# Mutating a nanobody against an AraC-like protein

An arginine juts from a helix of the target, in a patch lined with other basic residues and histidines. The target is an AraC-like DNA-binding protein from Haloferula, or possibly one domain of it, and the binder is a nanobody.

Target sequence: MIHQPSARLAQVDLMSHPAWPDYQSALEHLSRRPIATHEAAGLALENADGPPVVVRTSAGDRPVLWIATPQAPLDWRRNSLMQLVQAMIRWVNMGRGPWPKPTRVVWRLIQNHSDQSLDLGSIAKHLDMAPARLGEQFTLVTGLSFRRLLGEERCACAAKMLLEHPEQPIAEIAISCSGQSVSQFNRNFLSATGSTPRQFRRTGHT

Starting nanobody: QVQLQESGGGLVQAGGSLRLSCAASGSVTSSDDMGWYRQAPGKQREFVAISLEEIDLYAGSVKGRFTISRDNAKNTVYLQMNSLEPEDTAVYYCNVKRRYDSYWGQGTQVTVSA

In silico complex, binder last:
């Protein structure tokens, strides 16, 4: 349940914060929902499936941030969404600036290239950083480890393909979204989503 | 929506150079990821270079020899390939990725003779 941390963000105008564009993009990606940005005057958006996303920009009002739960079939990402929100609140409340470039790079690679063989050490080398420092920065800023976010992105890709391409063999989806063997993919998908890929295709995901 | 056309492939001797170009038919912005992939006969398609807004990434086998660059005003991405080896022989594909979409070109053949 998302409750008290949203209210605590009220000490800072979120939409004017230099990190807001980065967090907004990441929140919209994980939730699969647009977040009201322009001319939003602290709207509380009621949502039957979870708390609304409220972004306050008006001076003098008590800002409230409510994060909508992800749509099915991505409701299994709720905990990751909440960790990102908590990290955002900490980052903004600490008076930090925009996302550091290394964090943006890692997020972008996971978001758009999760199907590739991504290795934090290789990425760190391209960024002229120690891998441990990159991993620590990424988790500090986003609340998520590299491995967790990458695994979840691969599962999100697969979940979409399982529903949109009901005739495609699961082995092909596993390779397409993650490059993993069917058995490794099945384990990871079950761990992330609570369902096997076959069950997910059949049951949950209208 | 976005159509991609590769050019610049051909036959070259080992040690030679080629420059591949990829023209996009739609608008491409700095927020789009652009890249080059290759597929040799009987092998899976593999990543060669990816250009992000902040950094360019290379496969280990081509780092130091290949350079990706982009001209967003012309909707074009380039791959400069130097010190070519016979193992670089493949069909080279251009790719544009957006948050939820991926667009591929038809490919251009690069053949490196000993």
């Amino acid at each position: 349940m998302i409750h008290q941390p949203s209210a605590r963000l009220a000490q800072v105008d979120l939409m004017s914060h230099p990190a807001w564009p980065d967090y907004q993009s990441a929140l919209e990606h994980l939730s699969r929902r647009p977040i009201a940005t322009h001319e939003a005057a602290g709207l509380a958006l009621e949502n039957a499936d979870g708390p609304p996303v409220v972004v306050r920009t008006s001076a003098g009002d008590r800002p409230v941030l409510w994060i909508a739960t992800p749509q099915a079939p991505l409701d299994w990402r709720r905990n990751s969404l909440m960790q990102l929100v908590q990290a955002m609140i900490r980052w903004v409340n600490m008076g930090r600036g925009p996302w550091p470039k290394p964090t943006r790079v890692v997020w972008r690679l996971i978001q758009n290239h999760s199907d590739q063989s991504l290795d934090l050490g290789s990425i760190a080398k391209h960024l002229d950083m120690a891998p441990a420092r990159l991993g620590e920065q990424f988790t500090l800023v986003t609340g998520l480890s590299f491995r967790r976010l990458l695994g979840e992105e691969r599962c999100a890709c697969a979940a979409k393909m399982l529903l949109e391409h009901p005739e495609q063999p699961i082995a092909e989806i596993a390779i397409s979204c993650s490059g993993q063997s069917v058995s490794q993919f099945n384990r990871n998908f079950l761990s992330a989503t609570g369902s096997t890929p076959r069950q997910f295709r059949r049951t949950g995901h209208t | 929506q976005v159509q991609l056309q590769e050019s610049g492939g051909g036959l070259v001797q080992a040690g030679g150079s080629l420059r591949l170009s990829c023209a996009a038919s739609g608008s491409v912005t700095s927020s789009d990821d652009m890249g080059w992939y290759r597929q040799a006969p009987g092998k899976q398609r593999e990543f060669v270079a990816i250009s992000l807004e902040e950094i360019d990434l290379y496969a280990g086998s081509v780092k130091g020899r290949f350079t990706i660059s982009r001209d967003n005003a012309k909707n074009t991405v380039y791959l400069q390939m130097n010190s070519l080896e016979p193992e670089d022989t493949a069909v080279y594909y251009c790719n544009v990725k957006r948050r939820y979409d991926s667009y591929w070109g038809q490919g251009t053949q690069v053949t490196v003779s000993a």

All structures here, and all verdicts on whether binding rises, falls or holds, come from computation rather than measurement. Each trial mutates the nanobody and is compared with the reference, the best design so far. Numbering runs sequentially along each chain, not by an antibody scheme.

## Trial 1: D33S and Y58L

The binder's D33, in CDR1, forms a salt bridge with target R108 and hydrogen bonds with N112 and H113. In CDR2, Y58 has a backbone hydrogen bond to target H126. Which direction does predicted binding move with D33S and Y58L?

Sharply downward. S33 holds only H113, L58 has no lasting contact, and the binder shifts position. Losing the charge opposite R108 is a plausible cause, though either mutation could contribute.

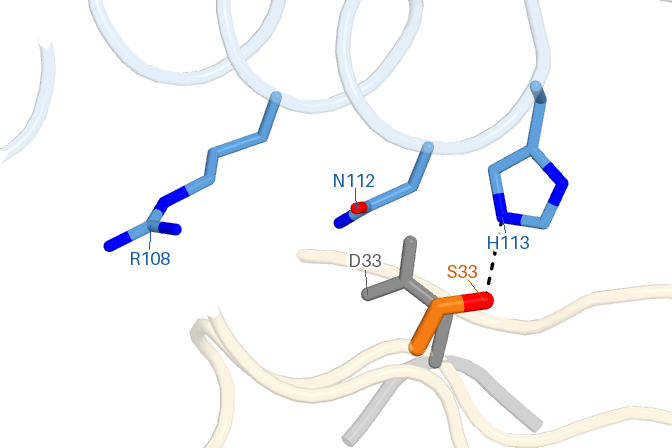
D33S beside target R108, N112 and H113, with the old side chain gray, the new one orange and target residues blue. These views use one predicted model apiece and draw its polar contacts as dashes; the description keeps to bonds found in a majority of the models.

## Trial 2: E54D and K97R

E54 in CDR2 lies against target K101 and R104, and K97 in CDR3 against target H113. Are E54D and K97R likely to harm binding?

No, they are predicted to help, and this design becomes the reference. The shorter D54 forms a salt bridge with R104. R97 hydrogen-bonds to H113, pairs with target D115 and reaches N112 and Q116, probably through its broad guanidinium group. The binder's Y100 also gains a hydrogen bond to target E153. The two mutations share the credit.

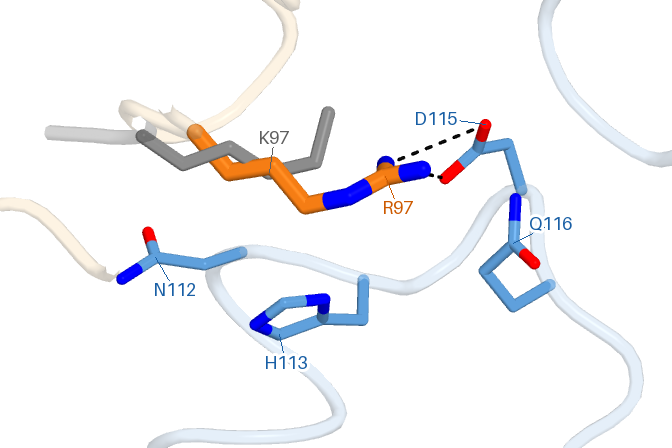
K97R with target N112, H113, D115 and Q116.

## Trial 3: R98A

R98 in CDR3 only grazes target N112. With R98A, is the binder predicted to become less sticky?

Yes, less sticky. A98 makes no persistent contact, and the binder's D54 loses its bridge to target R104 while R97 leaves target Q116. The arginine may support the loop's shape indirectly.

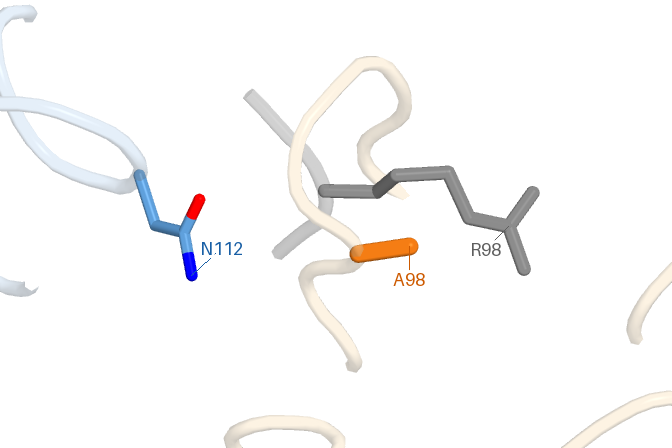
R98A near target N112.

## Trial 4: D54E and Y100E

D54 pairs with target R104. Y100 in CDR3 hydrogen-bonds to target E153 and rests on A156, C157 and K160. Are D54E and Y100E likely to make the binder stickier?

No, likely less sticky. E54 touches target K101 and V105 but lacks the R104 bridge, and E100 retains only K160, now through a salt bridge. That new charge pair apparently cannot offset the combined losses.

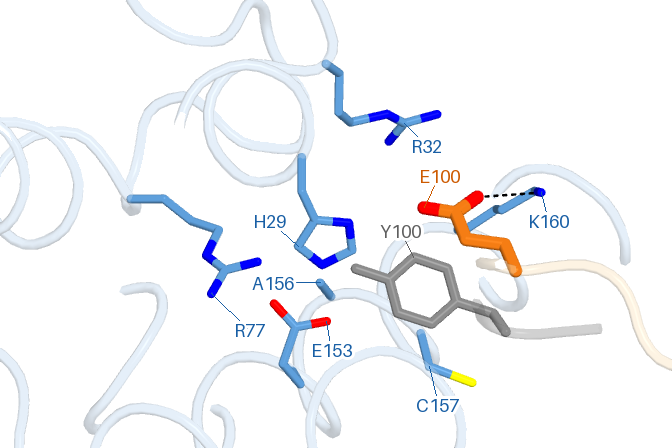
Y100E among target H29, R32, R77, E153, A156, C157 and K160.

## Trial 5: D54N and L57Y

D54 engages target K101 and R104, while L57 in CDR2 sits against target L109 and H126. Which way does computed binding go with D54N and L57Y?

Steeply down. Y57 adds target I123 to the leucine's partners, but neutral N54 loses its hold, and R97 gives up its hydrogen bond to target H113. The missing charge may matter, and so may the bulkier ring.

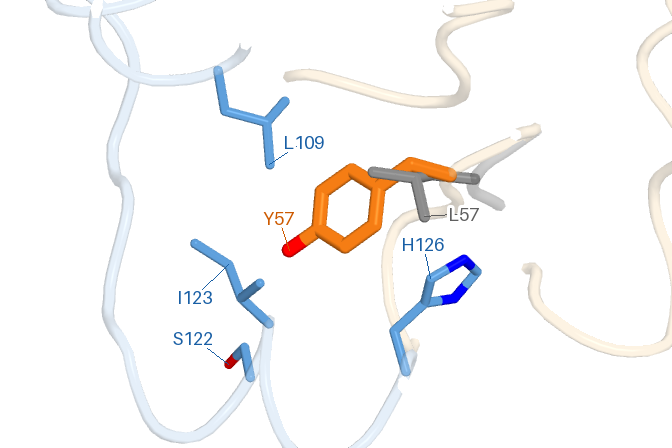
L57Y with target L109, S122, I123 and H126.

## Trial 6: I50L

I50 in CDR2 leans on target H113. Is I50L likely to be harmful to binding?

No, likely neutral, and the reference stays. L50 meets the same histidine, suggesting that either aliphatic shape can cover its ring.

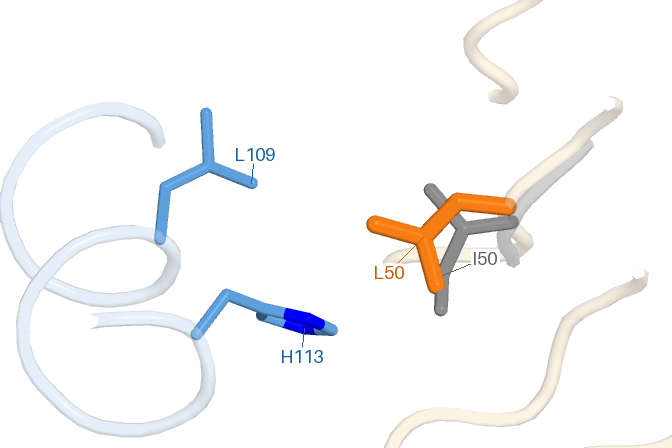
I50L beside target L109 and H113.

## Trial 7: D54G and Y58M

D54 bridges to target R104, and Y58 now just brushes target H126. Do D54G and Y58M leave the modelled binder less sticky?

Yes, far less. G54 makes no stable contact and M58 remains marginal, although the binder's L52 and E53 pick up contacts along the target helix. Losing the acid is again a suspect, but its effect is not isolated here.

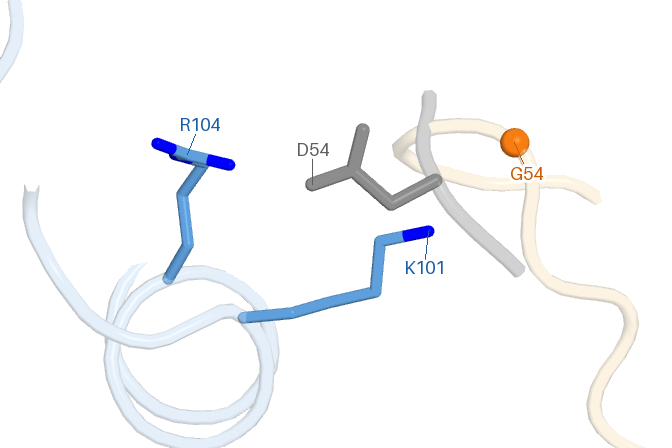
D54G near target K101 and R104.

## Trial 8: R99L

R99 in CDR3 rests on target H29, has a backbone hydrogen bond to N112 and lies near the like-charged target R32. Is R99L expected to make the binder stickier?

No, much less sticky. The variant cannot be placed on the target with confidence. Any relief from charge repulsion seems outweighed by losing the long, polar side chain.

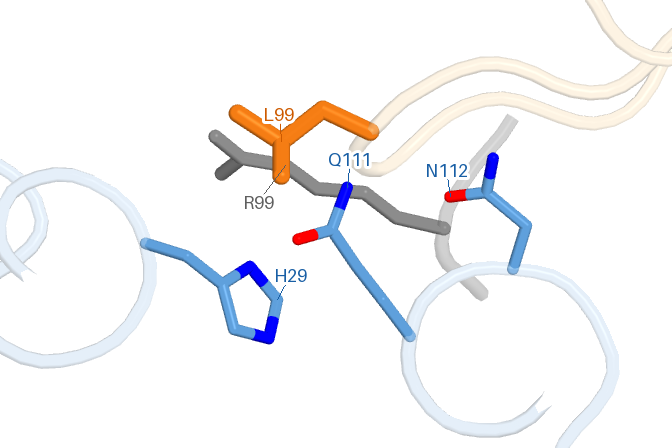
R99L with target H29, Q111 and N112.

## Trial 9: D33G

D33 ties together target R108, N112 and H113. In which direction does D33G move predicted binding?

Far downward, with no reliable binding position. This lone mutation shows that the model depends on D33, probably because its carboxylate both answers the arginine's charge and accepts hydrogen bonds. That also fits the serine result in trial 1.

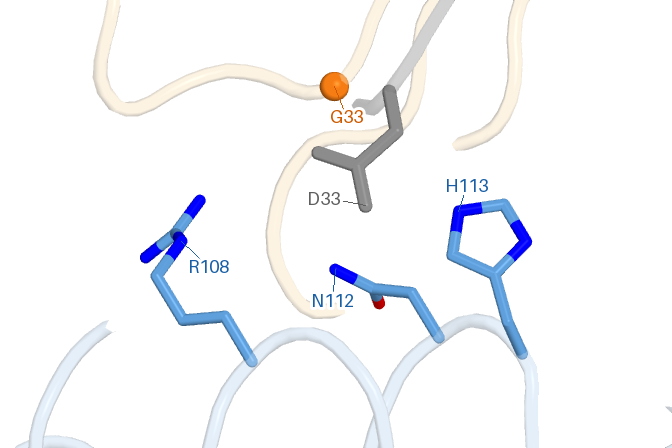
D33G opposite target R108, N112 and H113.

## Trial 10: D54N

D54 contacts target K101 and pairs with R104. Is D54N alone likely to harm binding?

Yes, likely harmful. N54 keeps neither partner steadily. Asparagine is close to aspartate in size, so charge is the probable difference. The drop is smaller than in trial 5, hinting that L57Y adds a cost there.

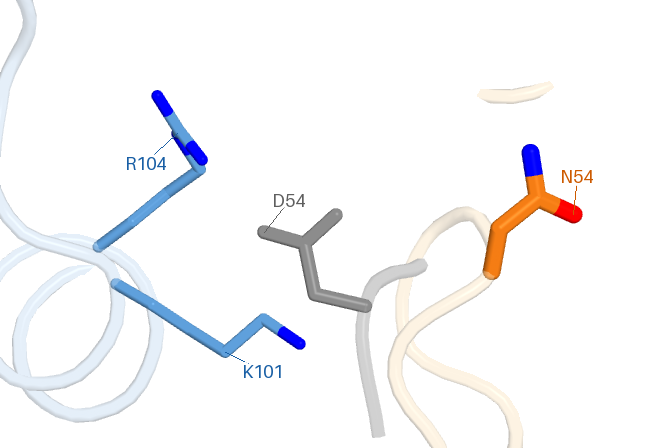
D54N beside target K101 and R104.

## Trial 11: S30R and I55T

S30 in CDR1 hydrogen-bonds through its backbone to target R108, and I55 in CDR2 touches target V105. With S30R and I55T, does predicted stickiness fall?

No, it is about equal, so the reference is kept. R30 only skims R108, while T55 meets V105 and K101. Both positions seem tolerant, unless opposing effects cancel.

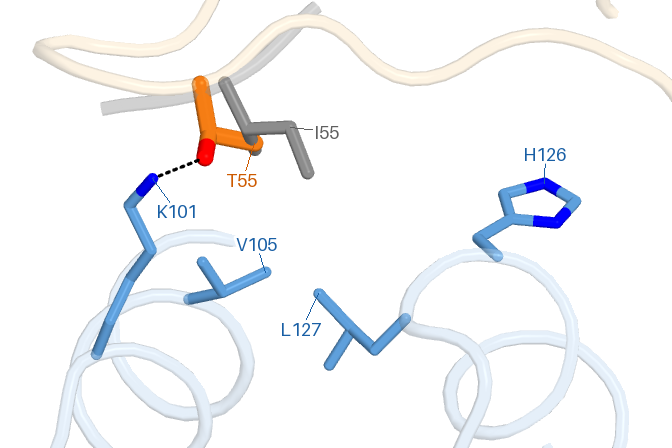
I55T with target K101, V105, H126 and L127.

## Trial 12: D56R and R97N

D56 in CDR2 has a backbone hydrogen bond to target H126, and R97 spans target N112, H113, D115 and Q116. Are D56R and R97N likely to make the binder stickier?

No, likely far less sticky, and no convincing complex emerges. Asparagine is short and cannot form the salt bridge with D115, while R56 brings positive charge toward an already basic surface. Either could be responsible.

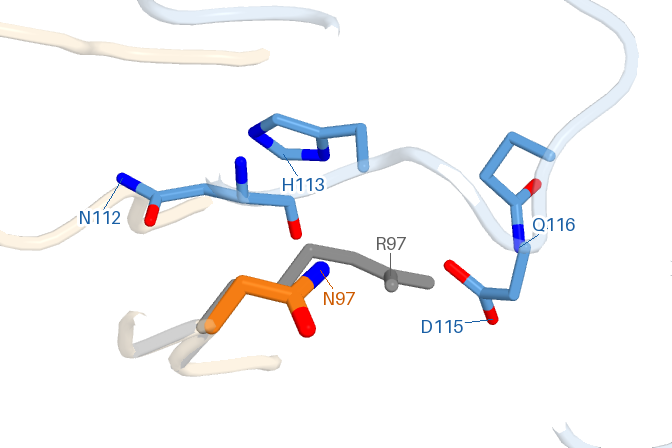
R97N laid onto the earlier design's pose, with target N112, H113, D115 and Q116.

## Trial 13: L52I and R99I

L52 in CDR2 lies against target L109, and R99 contacts target H29 and N112. Where does predicted binding move with L52I and R99I?

Downward. I52 touches target R108 and L109, and I99 touches H29 and Q111 but lacks the backbone bond to N112. D54's bridge to target R104 also disappears. As in trial 8, a hydrophobic residue seems a poor substitute at 99, though L52I clouds the comparison.

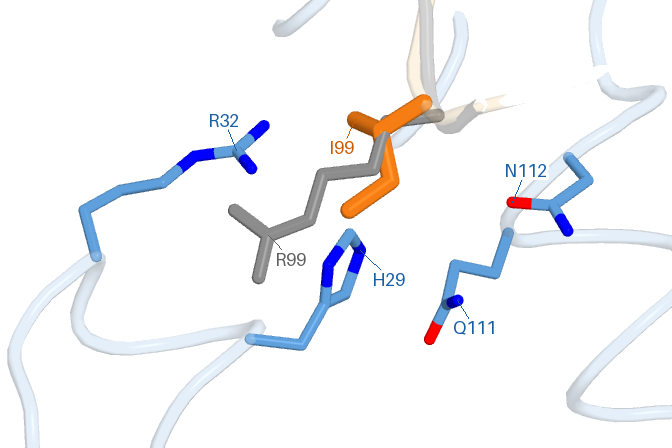
R99I among target H29, R32, Q111 and N112.

## Trial 14: Y100I

Y100 covers target E153, A156, C157 and K160. Is Y100I expected to be harmful to binding?

Yes, very harmful. I100 reaches only K160, R97 loses its hydrogen bond to target H113, and D54 swaps its salt bridge from target R104 to K101. Like glutamate earlier, isoleucine lacks the broad ring and hydroxyl that appear to suit this helical surface.

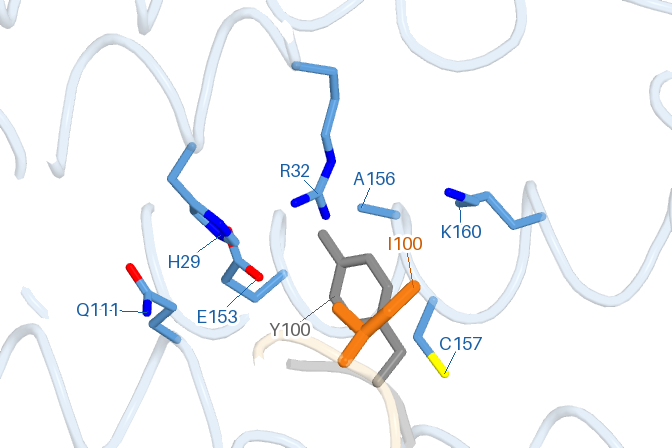
Y100I with target H29, R32, Q111, E153, A156, C157 and K160.

## Trial 15: R97Y

R97 hydrogen-bonds to target H113 and pairs with D115. Does R97Y make the binder less sticky in the model?

Yes, drastically, leaving no trustworthy placement. Tyrosine offers bulk and a hydrogen-bonding group, but this target loop seems to prefer a long, flexible, positive side chain.

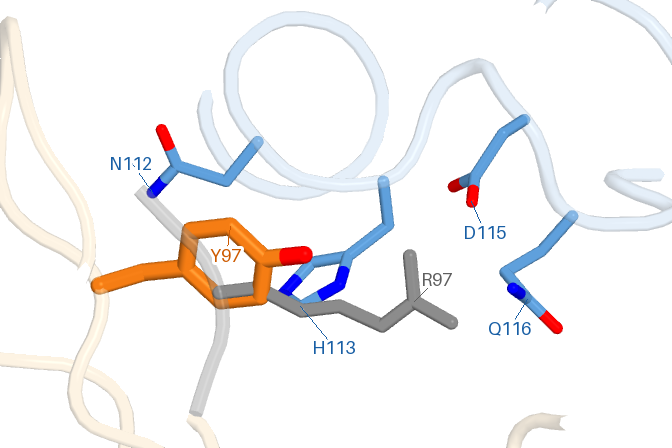
R97Y beside target N112, H113, D115 and Q116.

## Trial 16: D32Y

The binder's D32, in CDR1, makes only glancing contact with target R108. Is D32Y likely to make the binder stickier?

Yes, likely stickier, and it becomes the reference. Y32 is just as peripheral, while R97 trades packing against target N112 for a hydrogen bond to its backbone. These contacts do not clearly explain the gain.

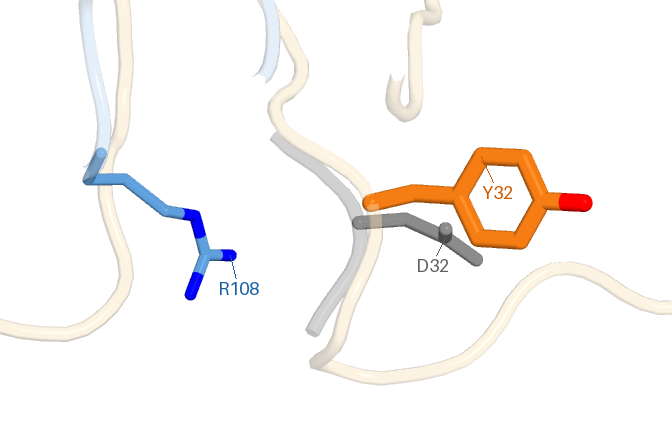
D32Y near target R108.

## What this target wants

The best design carries D32Y, E54D and K97R. It is predicted to bind better than the starting nanobody, with moderate confidence in its modelled interface.

Final sequence: QVQLQESGGGLVQAGGSLRLSCAASGSVTSSYDMGWYRQAPGKQREFVAISLEDIDLYAGSVKGRFTISRDNAKNTVYLQMNSLEPEDTAVYYCNVRRRYDSYWGQGTQVTVSA

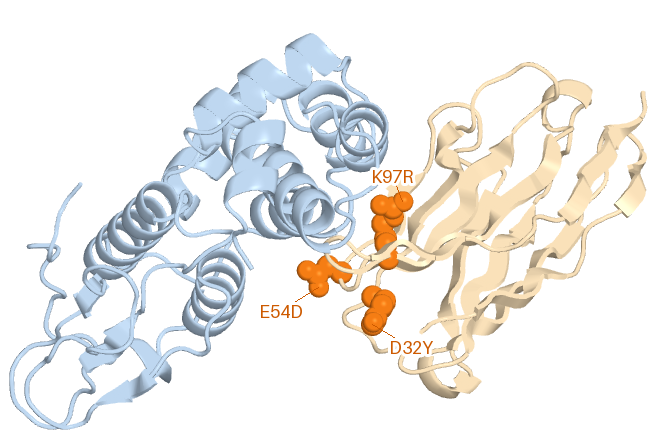
The whole final complex, with the target pale blue, the binder pale orange and side chains that differ from the start as orange spheres.

The predictions favor acids facing the target's basic helix: binder D33 at R108, N112 and H113, and binder D54 at K101 and R104. In CDR3 they favor arginine at 97 for target H113 and D115, arginine at 99 beside target H29, and tyrosine at 100 across target E153, A156 and C157. Binder R98 and Y32 are also preferred, despite little direct contact.

Aliphatic CDR2 residues cover target V105, L109 and H113, with apparent room for variation at binder positions 50 and 55. The predictions argue against neutralizing 33 or 54, replacing the CDR3 arginines with uncharged residues, or removing the ring at 100.